# Shaping a minibinder against peptidyl-tRNA hydrolase

Our starting design is a 91-residue minibinder that lays its strands across helices and neighbouring loops of a peptidyl-tRNA hydrolase from Caudoviricetes.

Target sequence: MEKPVLKYKCYILLREDLEMPQGKFAVQVGHGIDQAWSKYLEYKNSSNTNDIIAVSNFEDWVSEGRRKIVLRLKDEDHMNKIKEKIQSNSTEPYFVHDIFDYGFNFFDGLTQTGLIIYPTQCEISAVKRLRCW

Starting design: GVFILEKEVPVKIGEEATVEVGDYEVEILVKDLEKREFEVKAKKLDGKEVEITAKLVKIEPEEGKEQWYTVVPIKEGKTQTVIVIKLKEEN

Structure prediction before any mutation:
């Protein structure tokens, strides 16, 4: 039996400067994935061609096993530069979204903890040199 | 780069439909929409068959108005073409 070739992945980029405890770090991954599912449901109600492609990408990602890659962002400035690179240089149909935490326990209020790149098979040059967690 | 090509094609369940989109000819056979049973082949207009992985996608932009598409990404070297074909079911 041949193993399927895994084409699709979901990049979750989290700030290391926030020094989140392990549990808080894990919750941020959850927040990102919740947002990806919310966007999928939104795209399913759209006849925009890029949104149709996004629905296709997400459903393929789910059927392949929902591979996630969690990468490091140095700090807020680095996060903003990476986001700008993803948005300004994209010739590929993919989307980037912010990850927020309301900051009830660890943070002092609403905090952007990272970015999530909606599931895609595209190579994303902006994240290639980011280190894994 | 990525090129996006769009087309609408009438389909009857169980009958092959053929459509030309850009430099490609796409053959679609839908066996069952709800079960997502389908076959898609693509070739360049010179006859050379192209390796593809196509997907049936269901969209509901308005309540009760389901729309079906096949999404066909094709990669040739550095160029990727994504063909998005709206399927218009005929009874």
């Amino acid at each position: 039996m041949e193993k399927p070739v895994l084409k699709y992945k979901c990049y979750i980029l989290l700030r290391e400067d926030l020094e989140m405890p392990q549990g808080k770090f894990a919750v941020q991954v959850g927040h990102g994935i919740d947002q990806a599912w919310s966007k999928y449901l939104e795209y399913k109600n759209s006849s925009n061609t890029n949104d149709i492609i996004a629905v296709s990408n997400f459903e393929d990602w789910v059927s392949e096993g929902r591979r996630k890659i969690v990468l490091r962002l140095k700090d807020e400035d680095h996060m903003n530069k990476i986001k700008e690179k993803i948005q300004s240089n994209s010739t590929e149909p993919y989307f980037v979204h912010d990850i927020f935490d309301y900051g009830f326990n660890f943070f002092d209020g609403l905090t952007q903890t990272g970015l999530i790149i909606y599931p895609t098979q595209c190579e994303i040059s902006a994240v290639k040199r980011l280190r894994c967690w | 780069g990525v090129f996006i090509l769009e087309k609408e094609v009438p389909v009857k369940i169980g009958e092959e439909a053929t459509v030309e989109v850009g430099d490609y000819e796409v053959e679609i056979l839908v066996k069952d929409l709800e079960k997502r049973e389908f076959e898609v082949k693509a070739k360049k207009l010179d006859g050379k068959e192209v390796e593809i992985t196509a997907k049936l996608v269901k969209i509901e932009p308005e309540e009760g108005k389901e729309q079906w598409y096949t999404v066909v990404p094709i990669k040739e070297g550095k160029t990727q073409t994504v063909i998005v074909i709206k399927l218009k079911e005929e009874n």

The binder's Ile4, Val82 and Val84 rest on target Ile53, while its Val57, Ile59, Tyr69 and Val71 cover target Ile52, Val55 and Ser56. Binder Arg36 and Lys55 form salt bridges with target Glu59 and Asp60, respectively.

All structures and binding changes here are computational predictions, not observations. Each round makes substitutions in the running best binder and is judged against it.

## Round 1

Binder Gln80 only grazes target Glu92 and Gln121. Does p.Gln80Leu gain or lose affinity?

It gains predicted affinity and becomes the running best. Leucine settles against target Gln121, probably because a nonpolar side chain suits that residue's carbon stem.

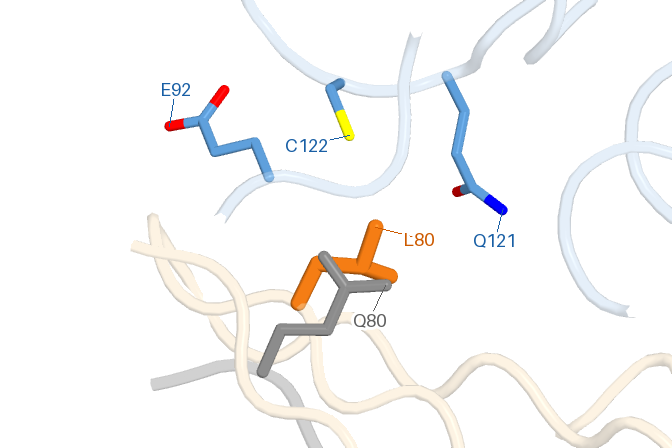
Here p.Gln80Leu appears with the old side chain gray, the new one orange, and target Glu92, Gln121 and Cys122 blue. The close-ups each come from a single predicted structure, whose polar contacts are dashed; only those that persist from model to model count as bonds in the text.

## Round 2

Next, p.Leu80Gly removes the side chain lying against target Gln121. Is binding increased, decreased or unchanged?

Predicted binding is decreased, so leucine stays. Glycine makes no lasting contact, which suggests that leucine's packing is useful, though glycine may also loosen the strand.

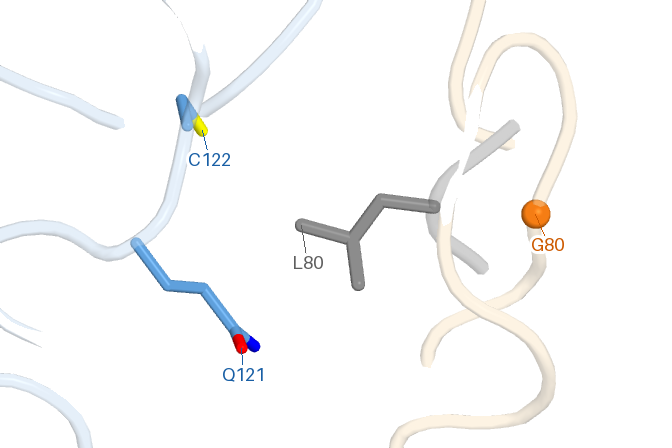
The p.Leu80Gly site is shown with target Gln121 and Cys122.

## Round 3

Binder Val2 touches target Glu92 and Pro93, and binder Val84 touches target Thr49 and Ile53. How does p.Val2Ile with p.Val84Met compare with the running best?

It loses much of its predicted affinity and has no reliable placement. Larger side chains may crowd the interface, but we cannot say which is responsible.

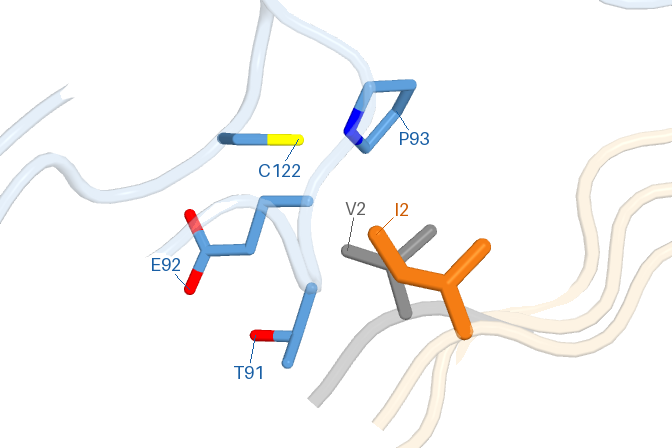
Target Thr91, Glu92, Pro93 and Cys122 are drawn around p.Val2Ile.

## Round 4

Binder Lys55 lies along target Ser56 and Glu59 and pairs with Asp60, while binder Val82 meets target Ile53. Do p.Lys55Arg and p.Val82Ile gain or lose affinity?

They gain predicted affinity, and both join the running best. Arginine keeps lysine's contacts and adds a hydrogen bond to target Ser63, while binder Ile82 and Ile4 now reach target Pro93. Either the added polar contact or the fuller packing could explain the gain.

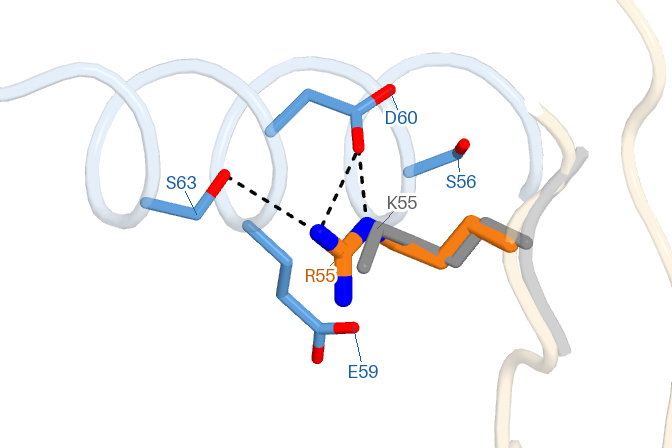
The p.Lys55Arg site is shown with target Ser56, Glu59, Asp60 and Ser63.

## Round 5

Binder Glu6 packs against and hydrogen-bonds to target Thr49, and binder Leu56 brushes target Glu59. Do p.Glu6Asn and p.Leu56Asn leave binding increased, decreased or unchanged?

Predicted binding is greatly decreased, with no trustworthy pose to inspect. Asparagine is a poor strand former and might unsettle either site.

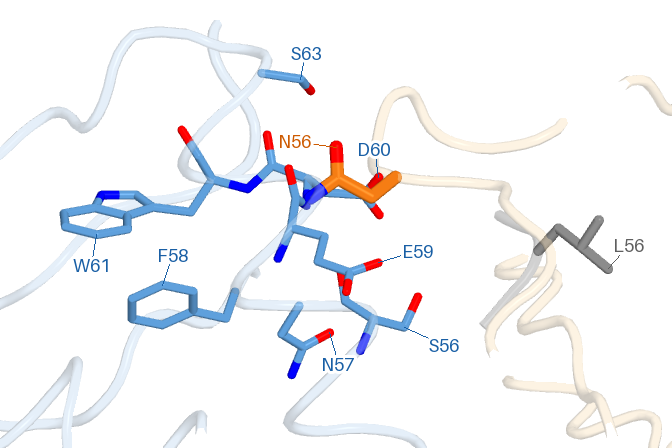
With the variant overlaid on the earlier pose, p.Leu56Asn appears near target Ser56, Glu59 and Asp60.

## Round 6

Binder Pro61 skims target Asn45 and Ser47, and binder Leu80 rests on target Gln121. Against the running best, how do p.Pro61Ala and p.Leu80Phe fare?

They lose predicted affinity. Phenylalanine adds contact with target Cys122, but binder Val2 and Ile4 leave target Pro93, and binder Gln67 loses its hydrogen bond to target Ser47. A bulkier ring or a looser loop may shift the binder.

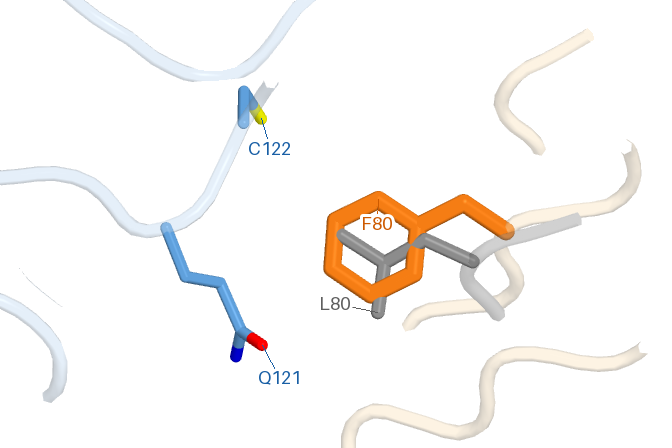
Target Gln121 and Cys122 are drawn beside p.Leu80Phe.

## Round 7

Binder Ile59 sits against target Lys44 and Ile52. Does p.Ile59Val gain or lose affinity?

It loses predicted affinity heavily, and no dependable pose emerges. Valine is just one carbon smaller, so that carbon probably supplies packing that nothing else in this variant replaces.

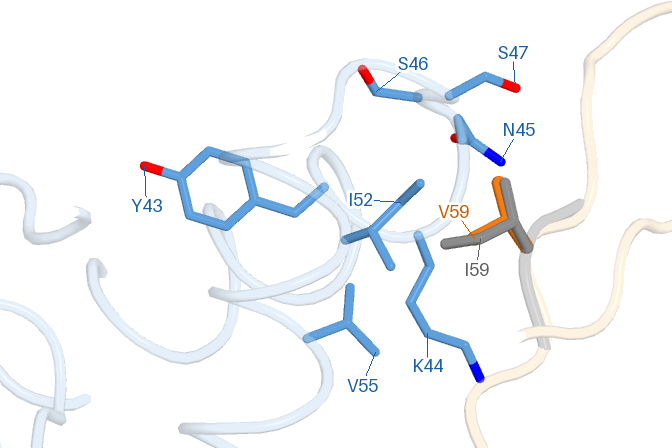
Overlaid on the earlier pose, p.Ile59Val appears with target Lys44, Ile52 and Val55.

## Round 8

Binder Arg55 bonds with target Asp60 and Ser63, while binder Pro73 hardly reaches target Tyr8 and Gln121. With p.Arg55Met and p.Pro73Arg, does binding rise, fall or hold?

Predicted binding falls. The new arginine hydrogen-bonds to target Tyr8, Ser56 and Asn57 and pairs with Glu92. Methionine, however, gives up the bonds to target Asp60 and Ser63, and binder Leu80 leaves target Gln121. These losses seem to outweigh the additions.

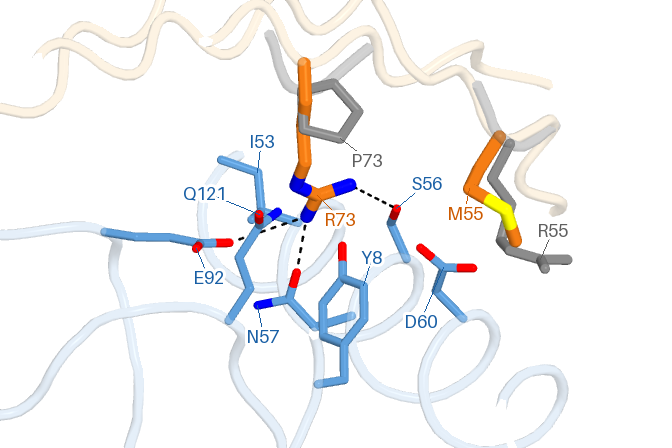
Both p.Arg55Met and p.Pro73Arg are shown with target Tyr8, Ser56, Asn57, Asp60 and Glu92.

## Round 9

Binder Glu60 makes backbone hydrogen bonds with target Lys44 and Asn45, and binder Ile82 touches target Ile53 and Pro93. Where do p.Glu60Pro and p.Ile82Met stand against the running best?

They stand far below it in predicted affinity. Both hydrogen bonds vanish, plausibly because proline lacks an amide hydrogen and constrains the loop. Methionine also misses target Pro93, so either substitution may contribute.

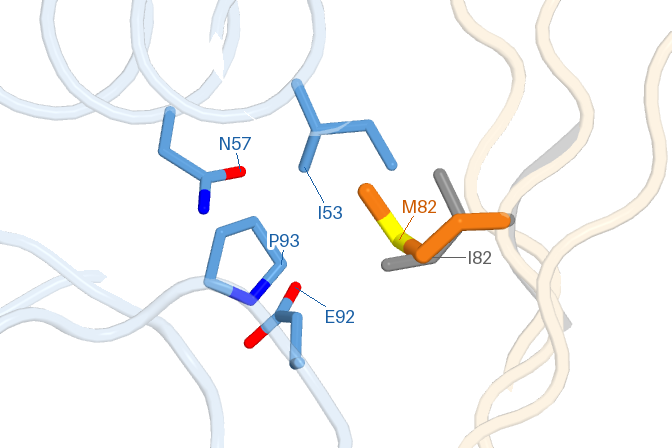
The p.Ile82Met site is shown with target Ile53, Asn57, Glu92 and Pro93.

## Round 10

Binder Glu6 hydrogen-bonds to target Thr49, and binder Ile59 contacts target Lys44 and Ile52. Do p.Glu6His and p.Ile59Leu gain or lose affinity?

They lose a great deal of predicted affinity. Histidine touches target Thr49 without the hydrogen bond, and leucine trades target Lys44 for Val55. Binder Gln67 also releases target Ser47, so both lost bonds and altered shape may matter.

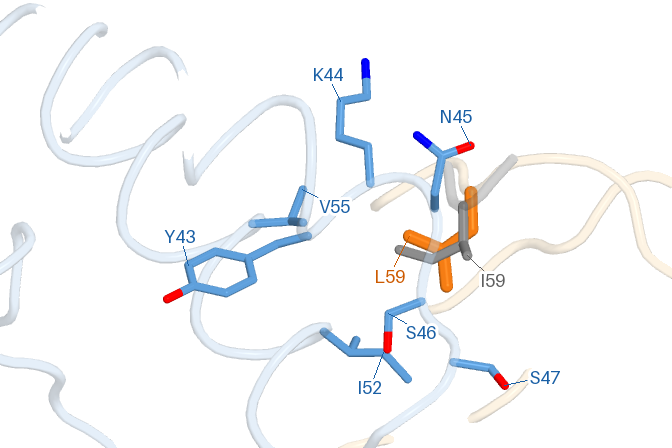
Target Lys44, Ile52 and Val55 are drawn around p.Ile59Leu.

## Round 11

Return to binder Glu60 and its backbone bonds with target Lys44 and Asn45. Is binding increased, decreased or unchanged by p.Glu60Gln?

Predicted binding is about unchanged, and the running best stays. Glutamine drops the bond to target Asn45 but keeps the one to Lys44, suggesting that this backbone pairing matters more than side-chain charge.

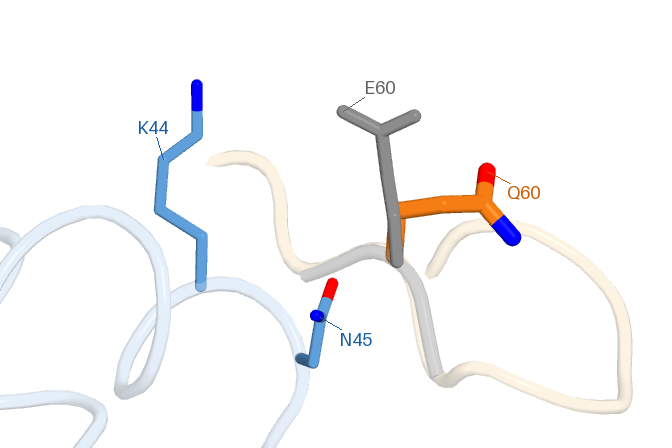
The p.Glu60Gln site is shown with target Lys44 and Asn45.

## Round 12

Binder Val57 covers target Val55 and Ser56, and binder Tyr69 leans on target Ile52. How do p.Val57Ala and p.Tyr69Arg compare with the running best?

They lose predicted affinity sharply. Neither new residue holds a contact, and the binder sits differently. Shrinking one side chain and charging the other probably spoils the fit to this nonpolar patch.

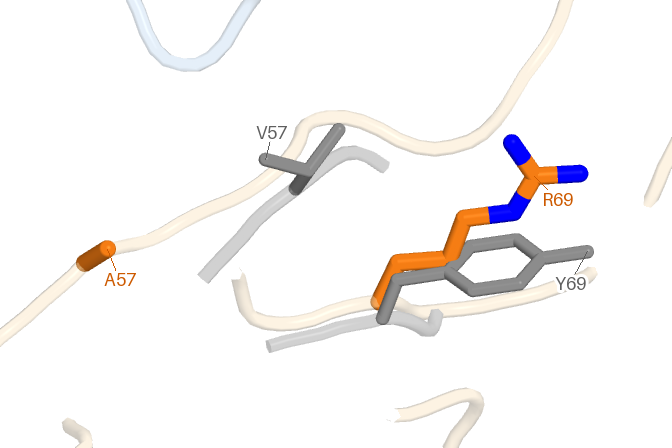
Both p.Val57Ala and p.Tyr69Arg are shown, with the old binder overlaid on the variant's pose.

## Round 13

Binder Ile4 contacts target Ile53 and Pro93, and binder Glu6 bonds to target Thr49. Is affinity gained or lost with p.Ile4Ala and p.Glu6Ser?

Much predicted affinity is lost. Neither replacement keeps a steady contact, presumably because both are too short, and binder Arg36 loses its salt bridge to target Glu59.

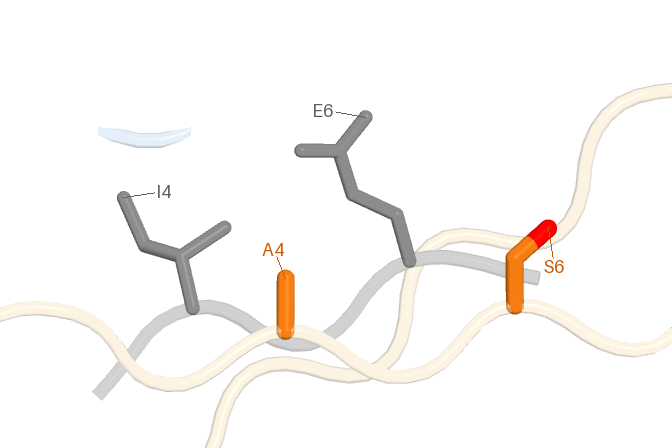
The old binder is overlaid on the variant's pose to show p.Ile4Ala and p.Glu6Ser.

## Round 14

Binder Ile59 meets target Lys44 and Ile52, while binder Pro73 grazes target Tyr8 and Gln121. Do p.Ile59Val and p.Pro73Lys raise binding, lower it or leave it alone?

Predicted binding is about the same, so neither is carried forward. Valine loses target Ile52, but lysine hydrogen-bonds to target Tyr8, Ser56 and Asn57 and pairs with Asp60. Since p.Ile59Val alone is so costly in round 7, lysine appears to compensate.

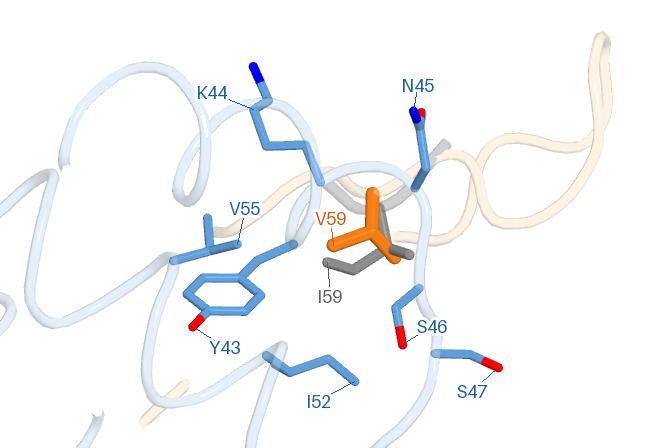
Target Lys44, Ser46, Ser47 and Ile52 are drawn around p.Ile59Val.

## Round 15

Binder Gln67 hydrogen-bonds to target Ser47, and binder Leu80 lies against target Gln121. Do p.Gln67Leu and p.Leu80His gain or lose relative to the running best?

They lose predicted affinity. Histidine still meets target Gln121, but the new leucine's side chain cannot hydrogen-bond, and binder Ile4 slips off target Pro93. Either loss could contribute.

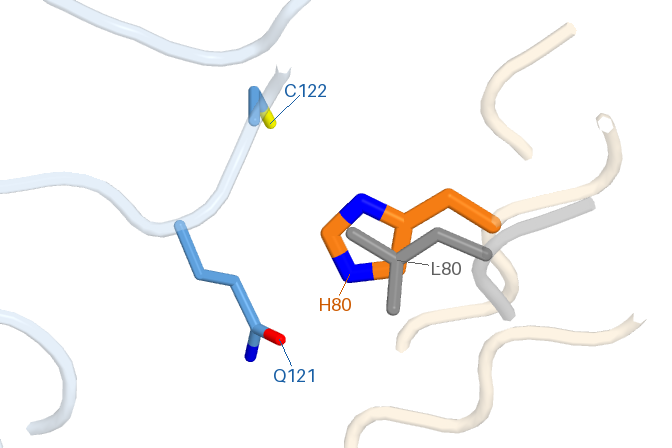
The p.Leu80His site is shown with target Gln121 and Cys122.

## Round 16

Binder Glu62 brushes target Asn45, and binder Leu80 touches target Gln121. Do p.Glu62Asp and p.Leu80Arg gain or lose affinity?

They lose predicted affinity by a wide margin, although aspartate hydrogen-bonds to target Asn45 and arginine pairs with target Glu92. Binder Val2 and Ile4 come off target Pro93, which may matter, but the contacts do not fully explain so large a drop.

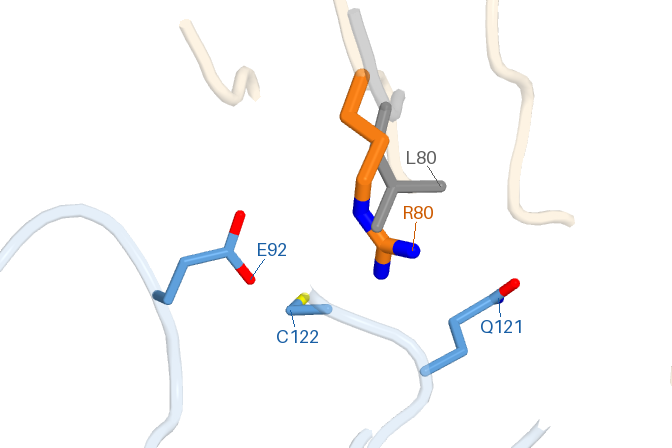
Target Glu92, Gln121 and Cys122 are drawn beside p.Leu80Arg.

## Round 17

Binder Arg55 lies along target Ser56 and Glu59 and bonds with Asp60 and Ser63. Is binding increased, decreased or unchanged by p.Arg55Glu?

Predicted binding is greatly decreased, and the placement becomes uncertain. The likely cause is repulsion between the new glutamate and target Glu59 and Asp60.

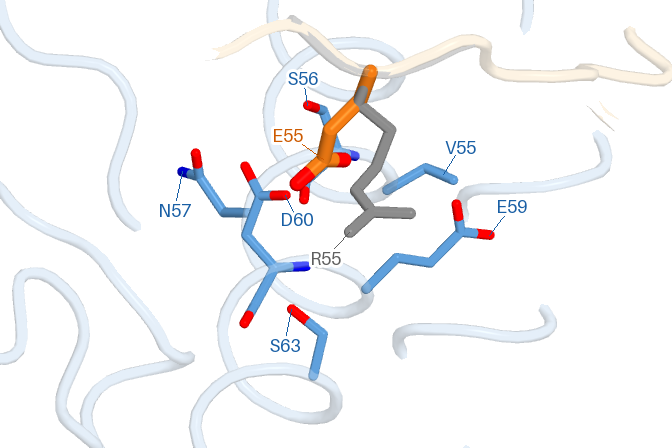
Overlaid on the earlier pose, p.Arg55Glu appears with target Ser56, Glu59, Asp60 and Ser63.

## Round 18

Binder Ile4 rests on target Ile53 and Pro93, and binder Leu56 skims target Glu59. How do p.Ile4Tyr and p.Leu56Gln fare against the running best?

They lose predicted affinity steeply, leaving no convincing pose. Tyrosine may be too bulky, or glutamine may weaken the binder's own packing, but we have no contacts to check.

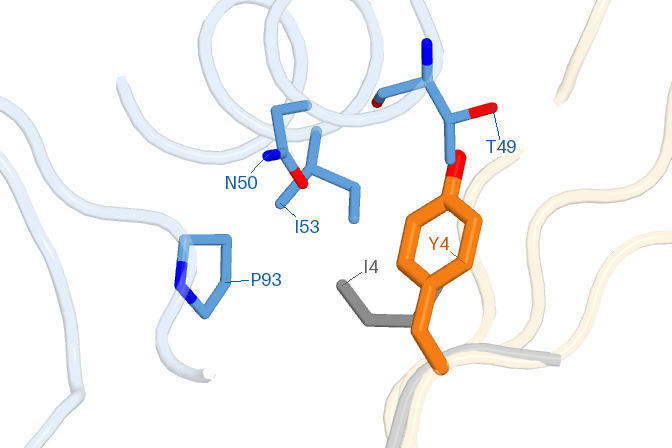
Overlaid on the earlier pose, p.Ile4Tyr appears with target Thr49, Asn50, Ile53 and Pro93.

## Round 19

Binder Ile4 touches target Ile53 and Pro93, and binder Arg55 engages target Asp60 and Ser63. Do p.Ile4Ala and p.Arg55Lys gain or lose affinity?

They lose much predicted affinity, and the binder cannot be placed reliably. Lysine supports a pose in the starting design, so suspicion falls on alanine, although no round tests it alone.

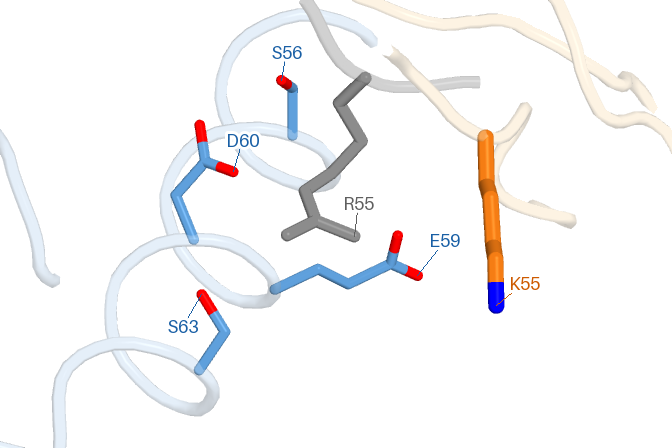
Overlaid on the earlier pose, p.Arg55Lys appears with target Ser56, Glu59, Asp60 and Ser63.

## What does this target want?

The best design overall comes from round 4 and carries p.Lys55Arg, p.Gln80Leu and p.Val82Ile. It is predicted to bind far better than the start, with a confidently modelled interface.

Final design: GVFILEKEVPVKIGEEATVEVGDYEVEILVKDLEKREFEVKAKKLDGKEVEITARLVKIEPEEGKEQWYTVVPIKEGKTLTIIVIKLKEEN

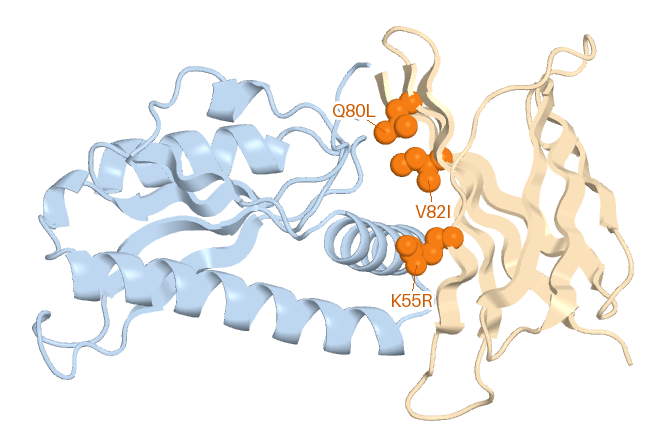
The whole final complex shows the target in pale blue, the binder in pale orange and the substituted side chains as orange spheres.

The predictions favor a closely fitted, largely nonpolar centre. Binder Ile4 and Ile82 cover target Ile53 and Pro93, flanked by binder Val2 and Val84. Binder Val57, Ile59, Tyr69 and Val71 cover target Ile52, Val55 and Ser56, and a leucine at binder position 80 suits target Gln121.

Around that centre, they favor positive charge facing target Glu59 and Asp60, supplied by binder Arg36 and Arg55. They also favor keeping the hydrogen bonds from binder Glu6 to target Thr49, from binder Gln67 to target Ser47, and from the backbone of binder residue 60 to target Lys44. Lysine at binder position 73 looks promising, though it is never tried alone.

The clearest things to avoid in the binder are negative charge at 55, glycine at 80 and an uncompensated valine at 59. Paired substitutions also warn, less directly, against resizing Ile4, placing proline at 60, or adding polar contacts at the expense of packing against target Pro93.